The target is a Rikenellaceae protein annotated as "Zn-ribbon-containing, possibly RNA-binding protein and truncated derivatives", or perhaps one domain of it.

Target sequence: MLMGDLLEEFFKRPYIAAKVAEGKLPDTWREIVGDRAADVTTELRLEKHILYVRIQSSVLRSELFYQREALKEEINRRSGVRLVNAVIIR

Starting minibinder, 91 residues: DPEIRRGLRELRSLIRAMGKLLATPQARRIYRILRAFHEAFAKDDAEEDKLSPEDIEMPKADLRIVIPLLRGYVEELRRAARERAARGEPQ

Folding the sequences together gives this model.
């Protein structure tokens, strides 16, 4: 249908695609780190391409801290855009 | 901002209406994207006081574009559903 094609074209625009990826970020995070880590994630905030993550588990926080570069790369890969330039875990 | 809040309310209403009309792969794809789009805008509205004037105008422009397109698409989906019913086809 014509209107559906226009909508899909609108969502392909780079800044709109980034906005959609940002909206999906909580789901993307859960897919990458799993339910256990996502359930103890108390902050997941993207600001100027920096992803601020707060983990309420010292064991999981330590594990994810060492994976920061891999987490960044996987988020961007799944999002289809360069959404995150750095991950801060605290 | 009253315009953003009104736009988000209308967008949510249209997404709900579309959710009853997911007969095609395209409709299902668009539905998923629209929910993500709405979520991102709802987050921006909640943090409006932290946004520059330029950042506030971008969401308004996006809503002004997407809402008419979605309104038209829902009408197309409704028309297709009515035509299927008129032919005696399953909904």
């Amino acid at each position: 249908m014509l209107m559906g094609d226009l909508l899909e074209e609108f969502f392909k625009r780079p800044y709109i695609a980034a906005k959609v990826a940002e909206g999906k970020l909580p789901d993307t995070w859960r897919e990458i780190v799993g339910d256990r880590a996502a359930d103890v994630t108390t902050e997941l905030r993207l600001e100027k391409h920096i992803l601020y993550v707060r983990i309420q588990s010292s064991v999981l926080r330590s594990e994810l801290f060492y994976q920061r570069e891999a987490l960044k790369e996987e988020i961007n890969r799944r999002s289809g855009v360069r959404l995150v330039n750095a991950v801060i875990i605290r | 901002d009253p315009e953003i809040r009104r736009g988000l309310r209308e967008l949510r209403s249209l997404i709900r209406a579309m959710g009853k009309l997911l007969a095609t792969p395209q409709a299902r794809r668009i539905y998923r994207i629209l929910r993500a789009f709405h979520e991102a805008f709802a987050k921006d509205d909640a943090e409006e006081d932290k946004l520059s004037p330029e950042d506030i105008e971008m969401p308004k422009a996006d809503l002004r574009i997407v809402i008419p397109l979605l309104r038209g698409y829902v009408e197309e989906l409704r028309r297709a559903a009515r035509e299927r019913a008129a032919r005696g086809e399953p909904q």

All structures and effects described here are computed, so treat them as plausible predictions that no experiment has checked.

With Q26K, the binder's predicted affinity stays about where it was. Q26, on the binder's second helix, rests against target G4 and hydrogen-bonds to target D5 and E8. Lysine keeps the G4 contact and forms a salt bridge with D5, but gives up E8, while binder I30 loses touch with target L7. The gain and losses may roughly cancel, and the starting design remains the parent sequence.

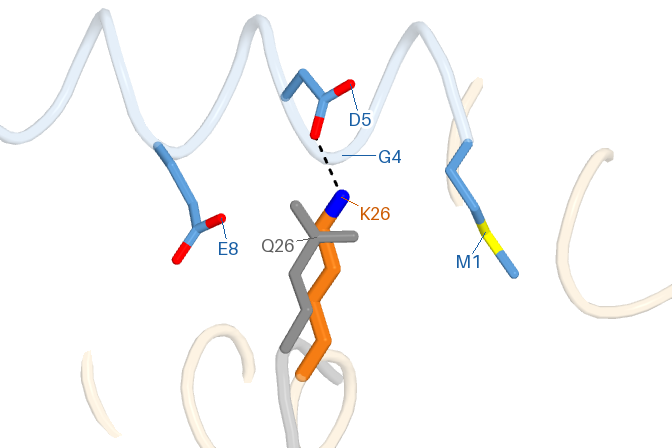
Q26K beside target M1, G4, D5 and E8, with the old side chain in gray, the new one in orange and target residues in blue. Dashes in these pictures mark polar contacts in a single prediction; the discussion ignores those that don't recur across predictions.

For L69M, modelled binding is essentially unchanged. L69, on the third helix, sits against target L6 and L7. The longer, more flexible methionine also reaches target M3 and F10, but touching more of this hydrophobic patch brings no clear benefit, so leucine stays.

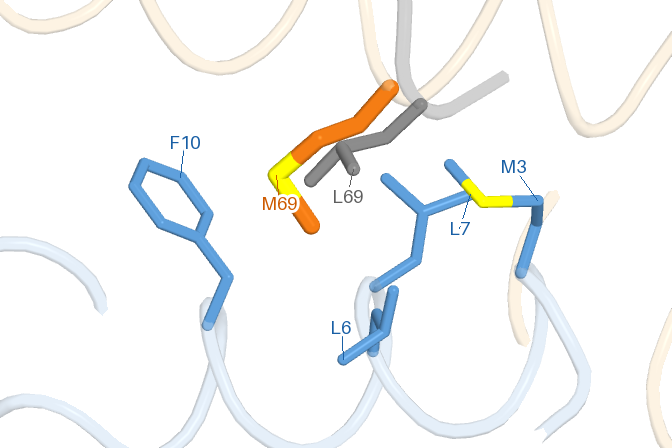
L69M with target M3, L6, L7 and F10.

The Q26L mutant's predicted affinity sinks below that of the parent sequence. It cannot be placed reliably on the target, so its contacts are unknown. Glutamine and lysine both offer a polar partner to target D5, whereas leucine cannot hydrogen-bond to either D5 or E8. That mismatch is the likely cause, and Q26 is retained.

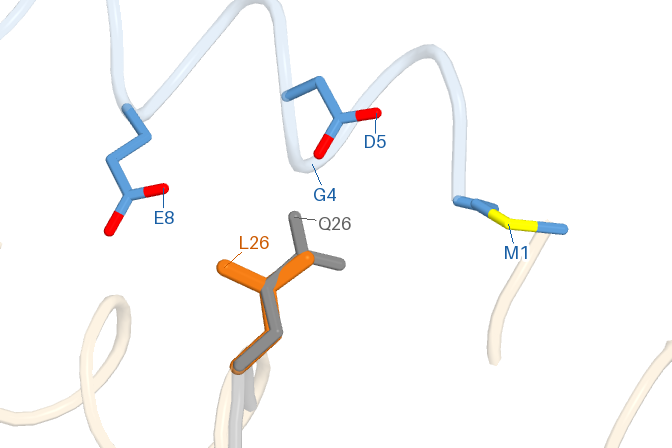
Q26L with target M1, G4, D5 and E8.

Introduced into this binder, L69V is expected to be neutral for binding. The shorter valine holds on to target L7 but no longer reaches L6. Elsewhere, binder F37 trades target F11 for K19, binder A40 meets target E22, and binder E47 comes near the like-charged E47 of the target. The reshuffling yields no net advantage and is not carried forward.

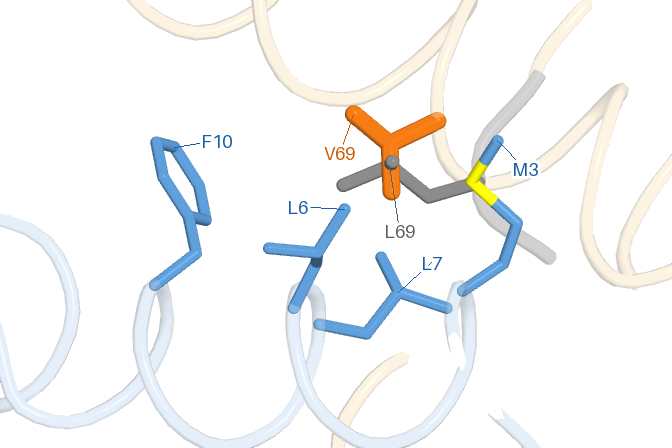
L69V near target M3, L6, L7 and F10.

I33V leaves the computed affinity unaltered. Isoleucine at this second-helix position lies against target F11 and V20, and valine reaches both despite being one carbon smaller. That extra carbon seems to contribute little, and the parent sequence stands.

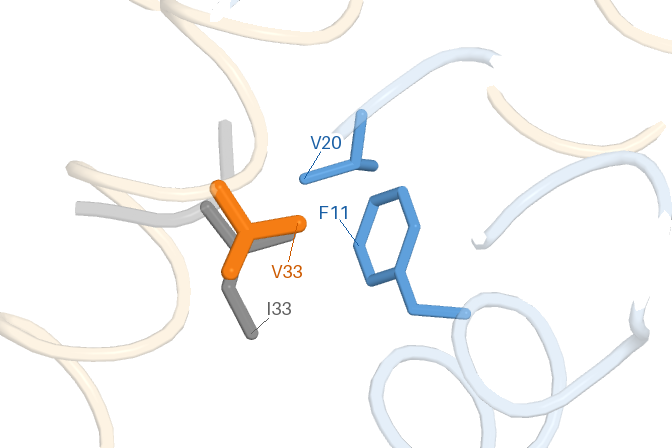
I33V with target F11 and V20.

Set against the parent sequence, the F41W mutant is indistinguishable in predicted binding. Either ring, late in the second helix, leans on target K19, so the larger indole finds no new partner. Binder D55 gains a salt bridge to target K48, and binder F37 shifts from target F11 to K19. Phenylalanine stays.

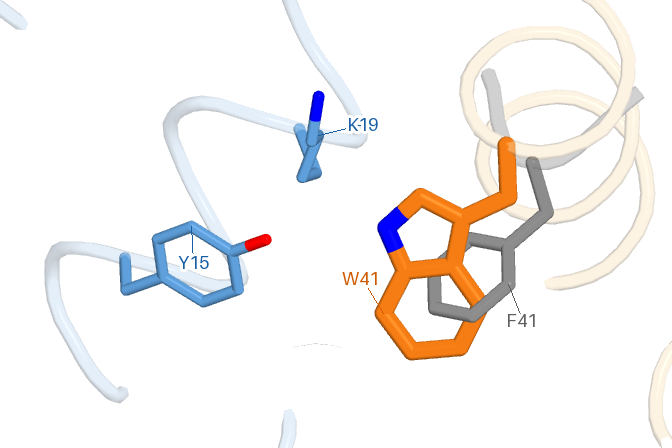
F41W beside target Y15 and K19.

With E76M, modelled affinity holds steady. E76, on the third helix, lies against target M3 and hydrogen-bonds to its backbone, while methionine only grazes it. Binder F37 again swaps target F11 for K19, and binder A40 picks up target E22. The backbone hydrogen bond appears dispensable or compensated, and the substitution is not kept.

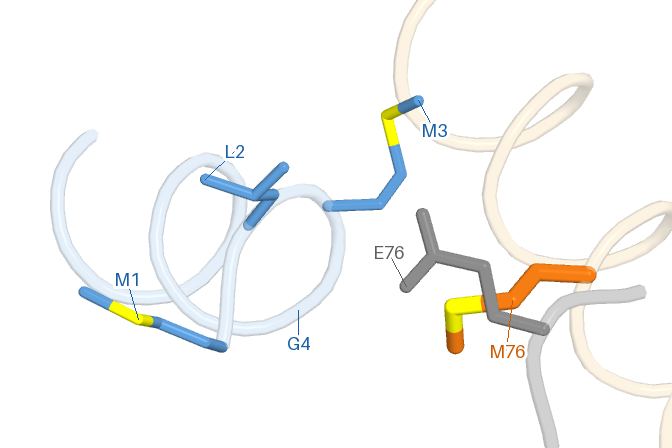
E76M with target M1, L2, M3 and G4.

For M18L, predicted binding remains much the same. This position is on the binder's first helix, and neither side chain makes lasting contact with the target. Binder F37 loses its contact with target F11 at no evident cost, and the parent sequence keeps M18.

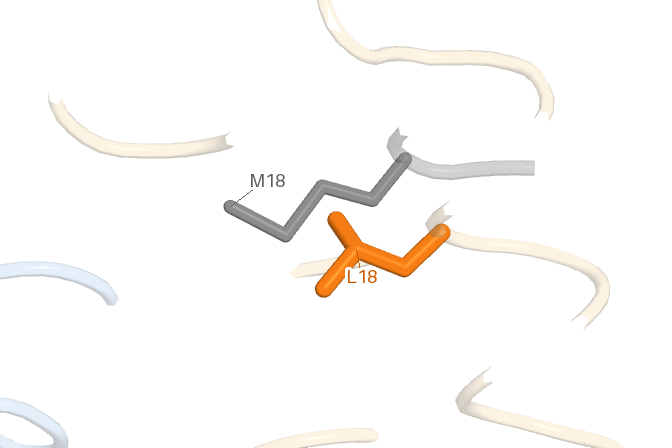
M18L, with no target residue near enough to be drawn.

The L34D mutant's affinity is predicted to fall below that of the parent sequence. L34, on the second helix, presses against the ring of target F11, and with aspartate no dependable bound arrangement emerges. A carboxylate there would probably have to shed water without gaining a polar partner, as well as removing a hydrophobic contact. Leucine is retained.

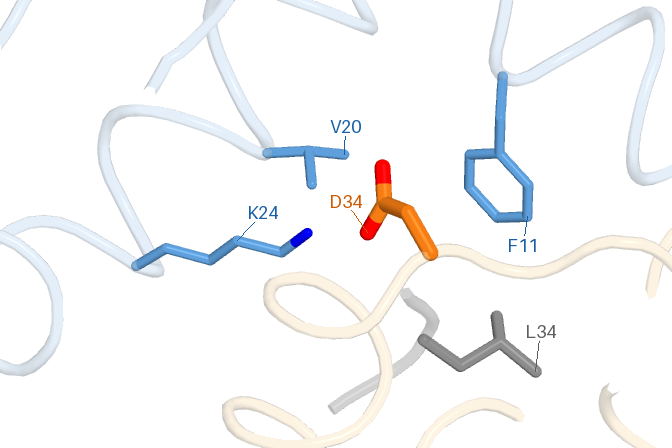
L34D laid onto the earlier design's pose, with target F11, V20 and K24.

In the model, R29L is a neutral change for binding. R29, on the second helix, forms a salt bridge with target E8, which leucine merely brushes. Salt bridges open to water often contribute little net energy, which may be the case here. The parent sequence is unchanged.

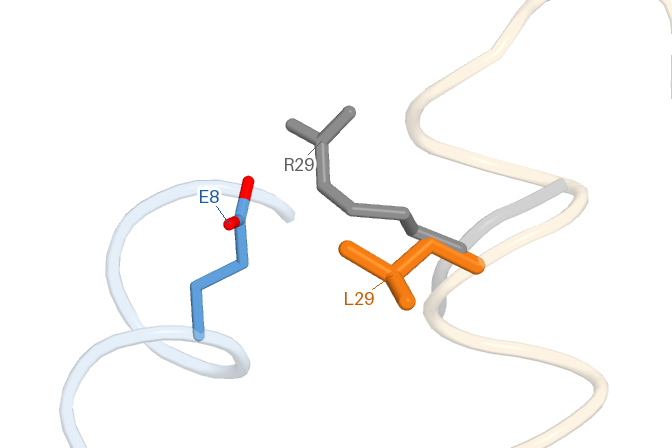
R29L beside target E8.

I33N greatly improves the predicted affinity. Asparagine preserves the contacts that isoleucine makes with target F11 and V20 and adds a hydrogen bond to target K24. The neighboring binder residue R32 also settles against K24.

Since valine keeps the same hydrophobic partners and changes nothing, trimming the side chain is unlikely to be the explanation. More probably, this position lies where a hydrophobic patch meets a charged residue, and a compact amide can serve both. The I33N mutant becomes the parent sequence.

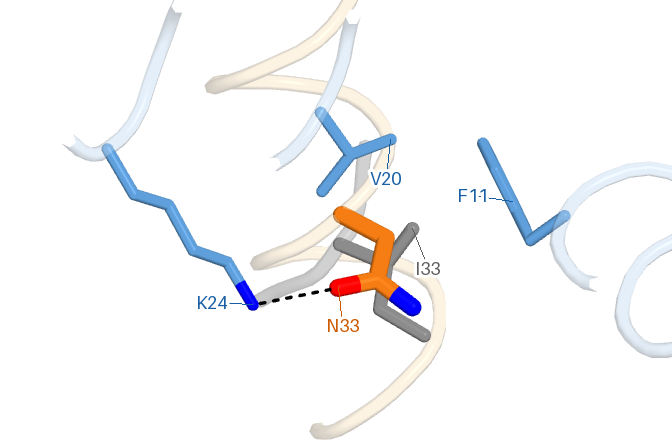
I33N with target F11, V20 and K24.

When L69V is made on this new parent sequence, its computed binding is again indistinguishable. This time valine keeps both target L6 and L7. Binder P59 and L70 gain contacts with target Y15 and L7, respectively, while binder Q26 loses its hydrogen bond to target E8 and binder F37 leaves target F10 and F11. Position 69 seems tolerant of different hydrophobic shapes, and leucine stays.

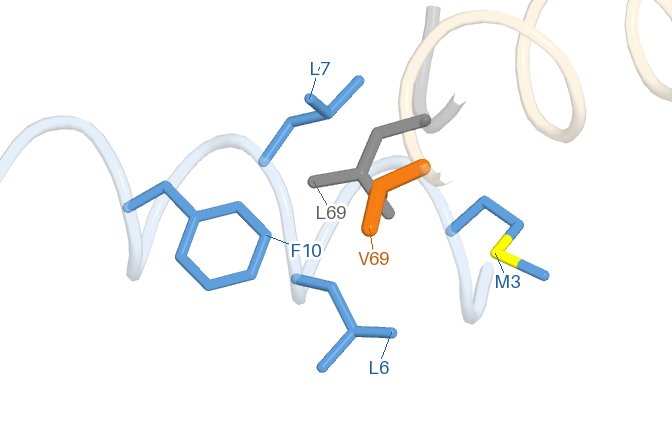
L69V in the N33 background, with target M3, L6, L7 and F10.

With L34K, predicted affinity falls sharply. The leucine that covers target F11 is gone, and the mutant has no trustworthy placement from which to read new contacts. Both a negative and a positive residue do harm here, which suggests that the problem is putting any charge where F11 needs a nonpolar partner. The substitution is dropped.

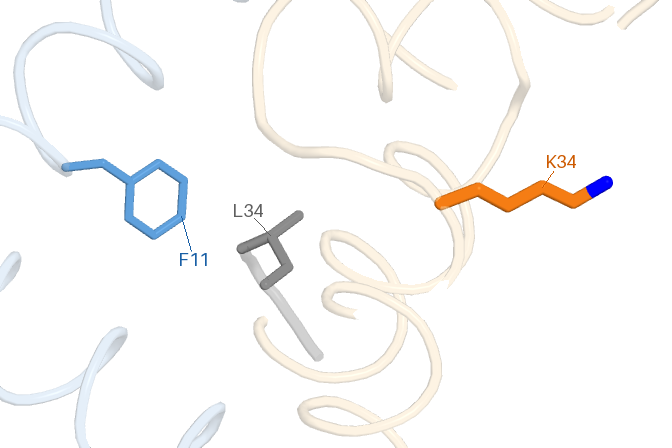
L34K laid onto the earlier design's pose, with target F11.

For D62G, modelled binding improves relative to the parent sequence. D62, on the third helix, lies against target Y15 and I16 in this background. Glycine gives up both and makes only glancing contact with target F10, while binder R32 comes away from target K24.

The contacts alone do not explain the gain. One possibility is that holding a carboxylate against largely nonpolar side chains costs more than the contact returns, though glycine alone cannot separate the effect of charge from that of size. D62G joins I33N in the parent sequence.

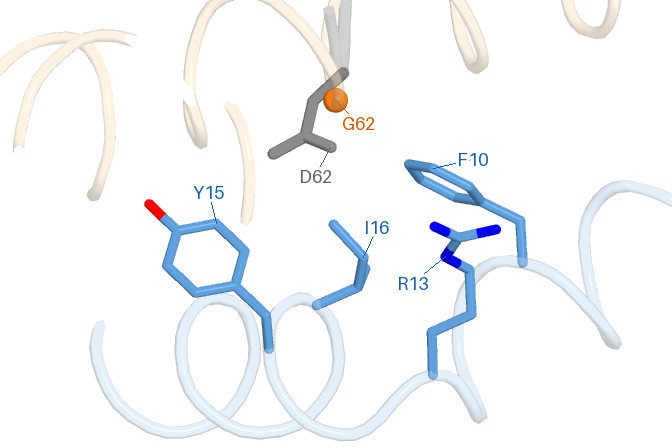
D62G with target F10, R13, Y15 and I16.

The Y73F mutant's affinity is expected to stay level with that of the parent sequence. Both rings, on the third helix, cover target M1, M3, G4 and L7, and binder E76 gains a hydrogen bond to the backbone of target L2. The tyrosine hydroxyl appears to matter little, and Y73 is left in place.

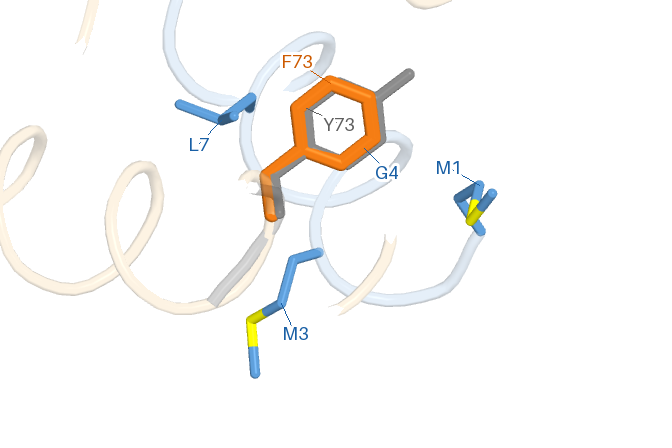
Y73F with target M1, M3, G4 and L7.

Introduced late in the second helix, D44M is neutral for predicted binding. D44 forms a salt bridge with target K19 but also sits near the negative charge of target E22. Methionine makes no persistent target contact, while binder P59 gains one with target Y15. Removing an attraction and a repulsion together may come out even, and aspartate stays.

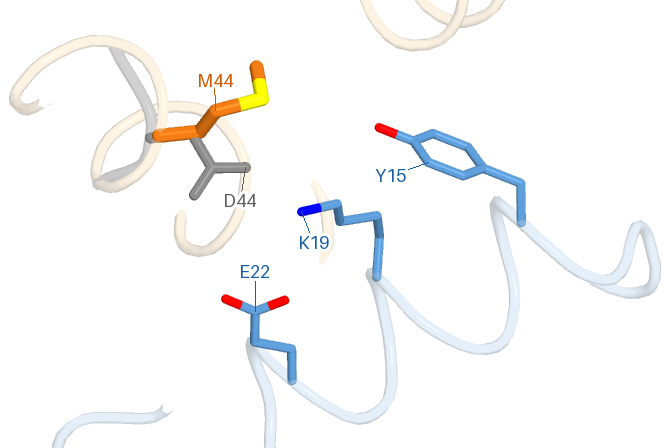
D44M near target Y15, K19 and E22.

D44L likewise leaves the computed affinity about the same. Leucine removes the same two charge interactions and only skims target Y15 and K19. Binder R32 and P59 pick up target K24 and Y15, respectively, and binder A40 loses target E22. Neither hydrophobic replacement seems to find much to hold, and this one is also set aside.

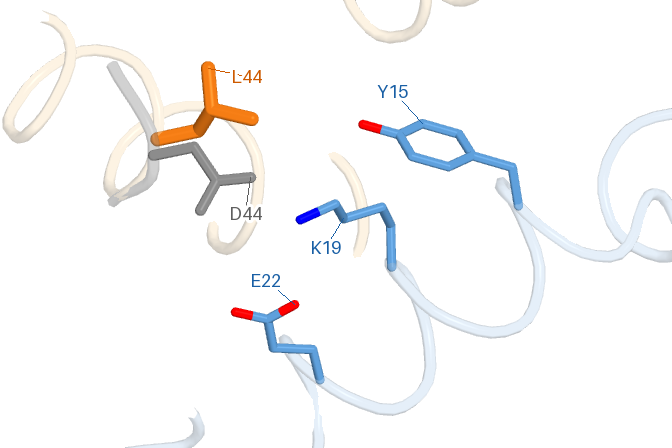
D44L near target Y15, K19 and E22.

Compared with the parent sequence, the F37L mutant is superior in predicted binding. In this background F37, on the second helix, touches target F10 and I16. Leucine keeps F10 and exchanges I16 for V20, while binder A40 loses contact with target E22.

The phenylalanine changes partners in several earlier mutants, which may mean that its rigid ring fits awkwardly. A smaller side chain that is still hydrophobic could sit more comfortably between F10 and V20. F37L is carried forward.

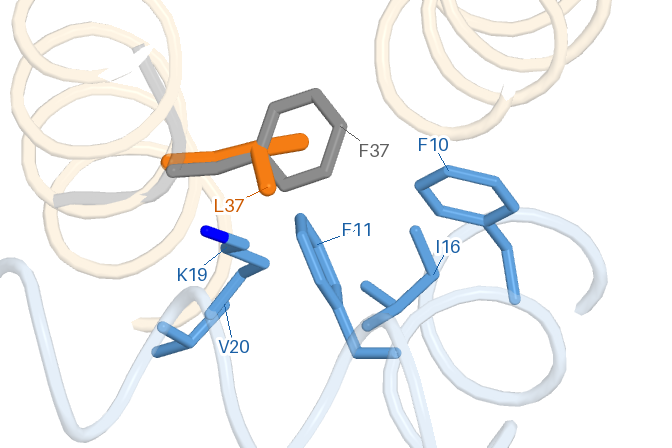
F37L with target F10, F11, I16, K19 and V20.

With D55E, predicted affinity stays where it was. D55, on the third helix, has no stable partner on the target, and the extra methylene of glutamate lets it form a salt bridge with target K48. Competition from water may offset the new pairing, and the substitution is not kept.

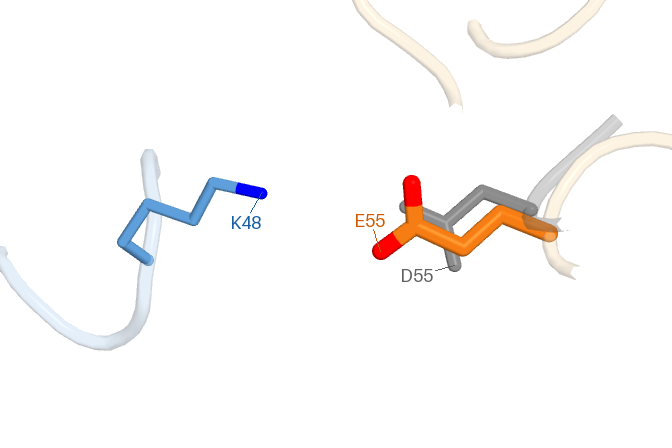
D55E beside target K48.

The best design of the series is I33N+F37L+D62G, which has a confidently modelled interface and is predicted to bind far better than the starting design.

Final sequence: DPEIRRGLRELRSLIRAMGKLLATPQARRIYRNLRALHEAFAKDDAEEDKLSPEDIEMPKAGLRIVIPLLRGYVEELRRAARERAARGEPQ

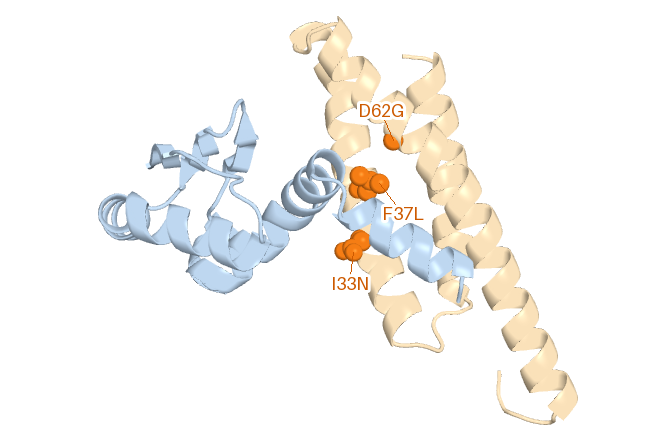
The whole final complex, with the target in pale blue, the binder in pale orange and the substitutions I33N+F37L+D62G as orange spheres.

Against this target, the predictions favor a hydrophobic face built from the binder's second and third helices. Binder I30, L69 and Y73 gather around target L7, binder L34 covers target F11, and binder L37, I65 and V66 meet target F10. Leucine is preferred to phenylalanine at position 37, and glycine to aspartate at 62. There is more freedom at 69 (leucine, methionine or valine), 73 (tyrosine or phenylalanine) and 41 (phenylalanine or tryptophan).

They also favor polar side chains at two binder positions bordering that face. Asparagine at 33 reaches target K24 while staying against F11 and V20, and gives the largest predicted gain. At 26, either glutamine or lysine supplies a partner for target D5.

The things to avoid, as modelled, are a charge of either sign at binder position 34 and a nonpolar residue such as leucine at 26. Removing the salt bridge at 29 or 44, or adding one at 55, makes little predicted difference, so matching each side chain to its local surface appears to matter more than adding contacts.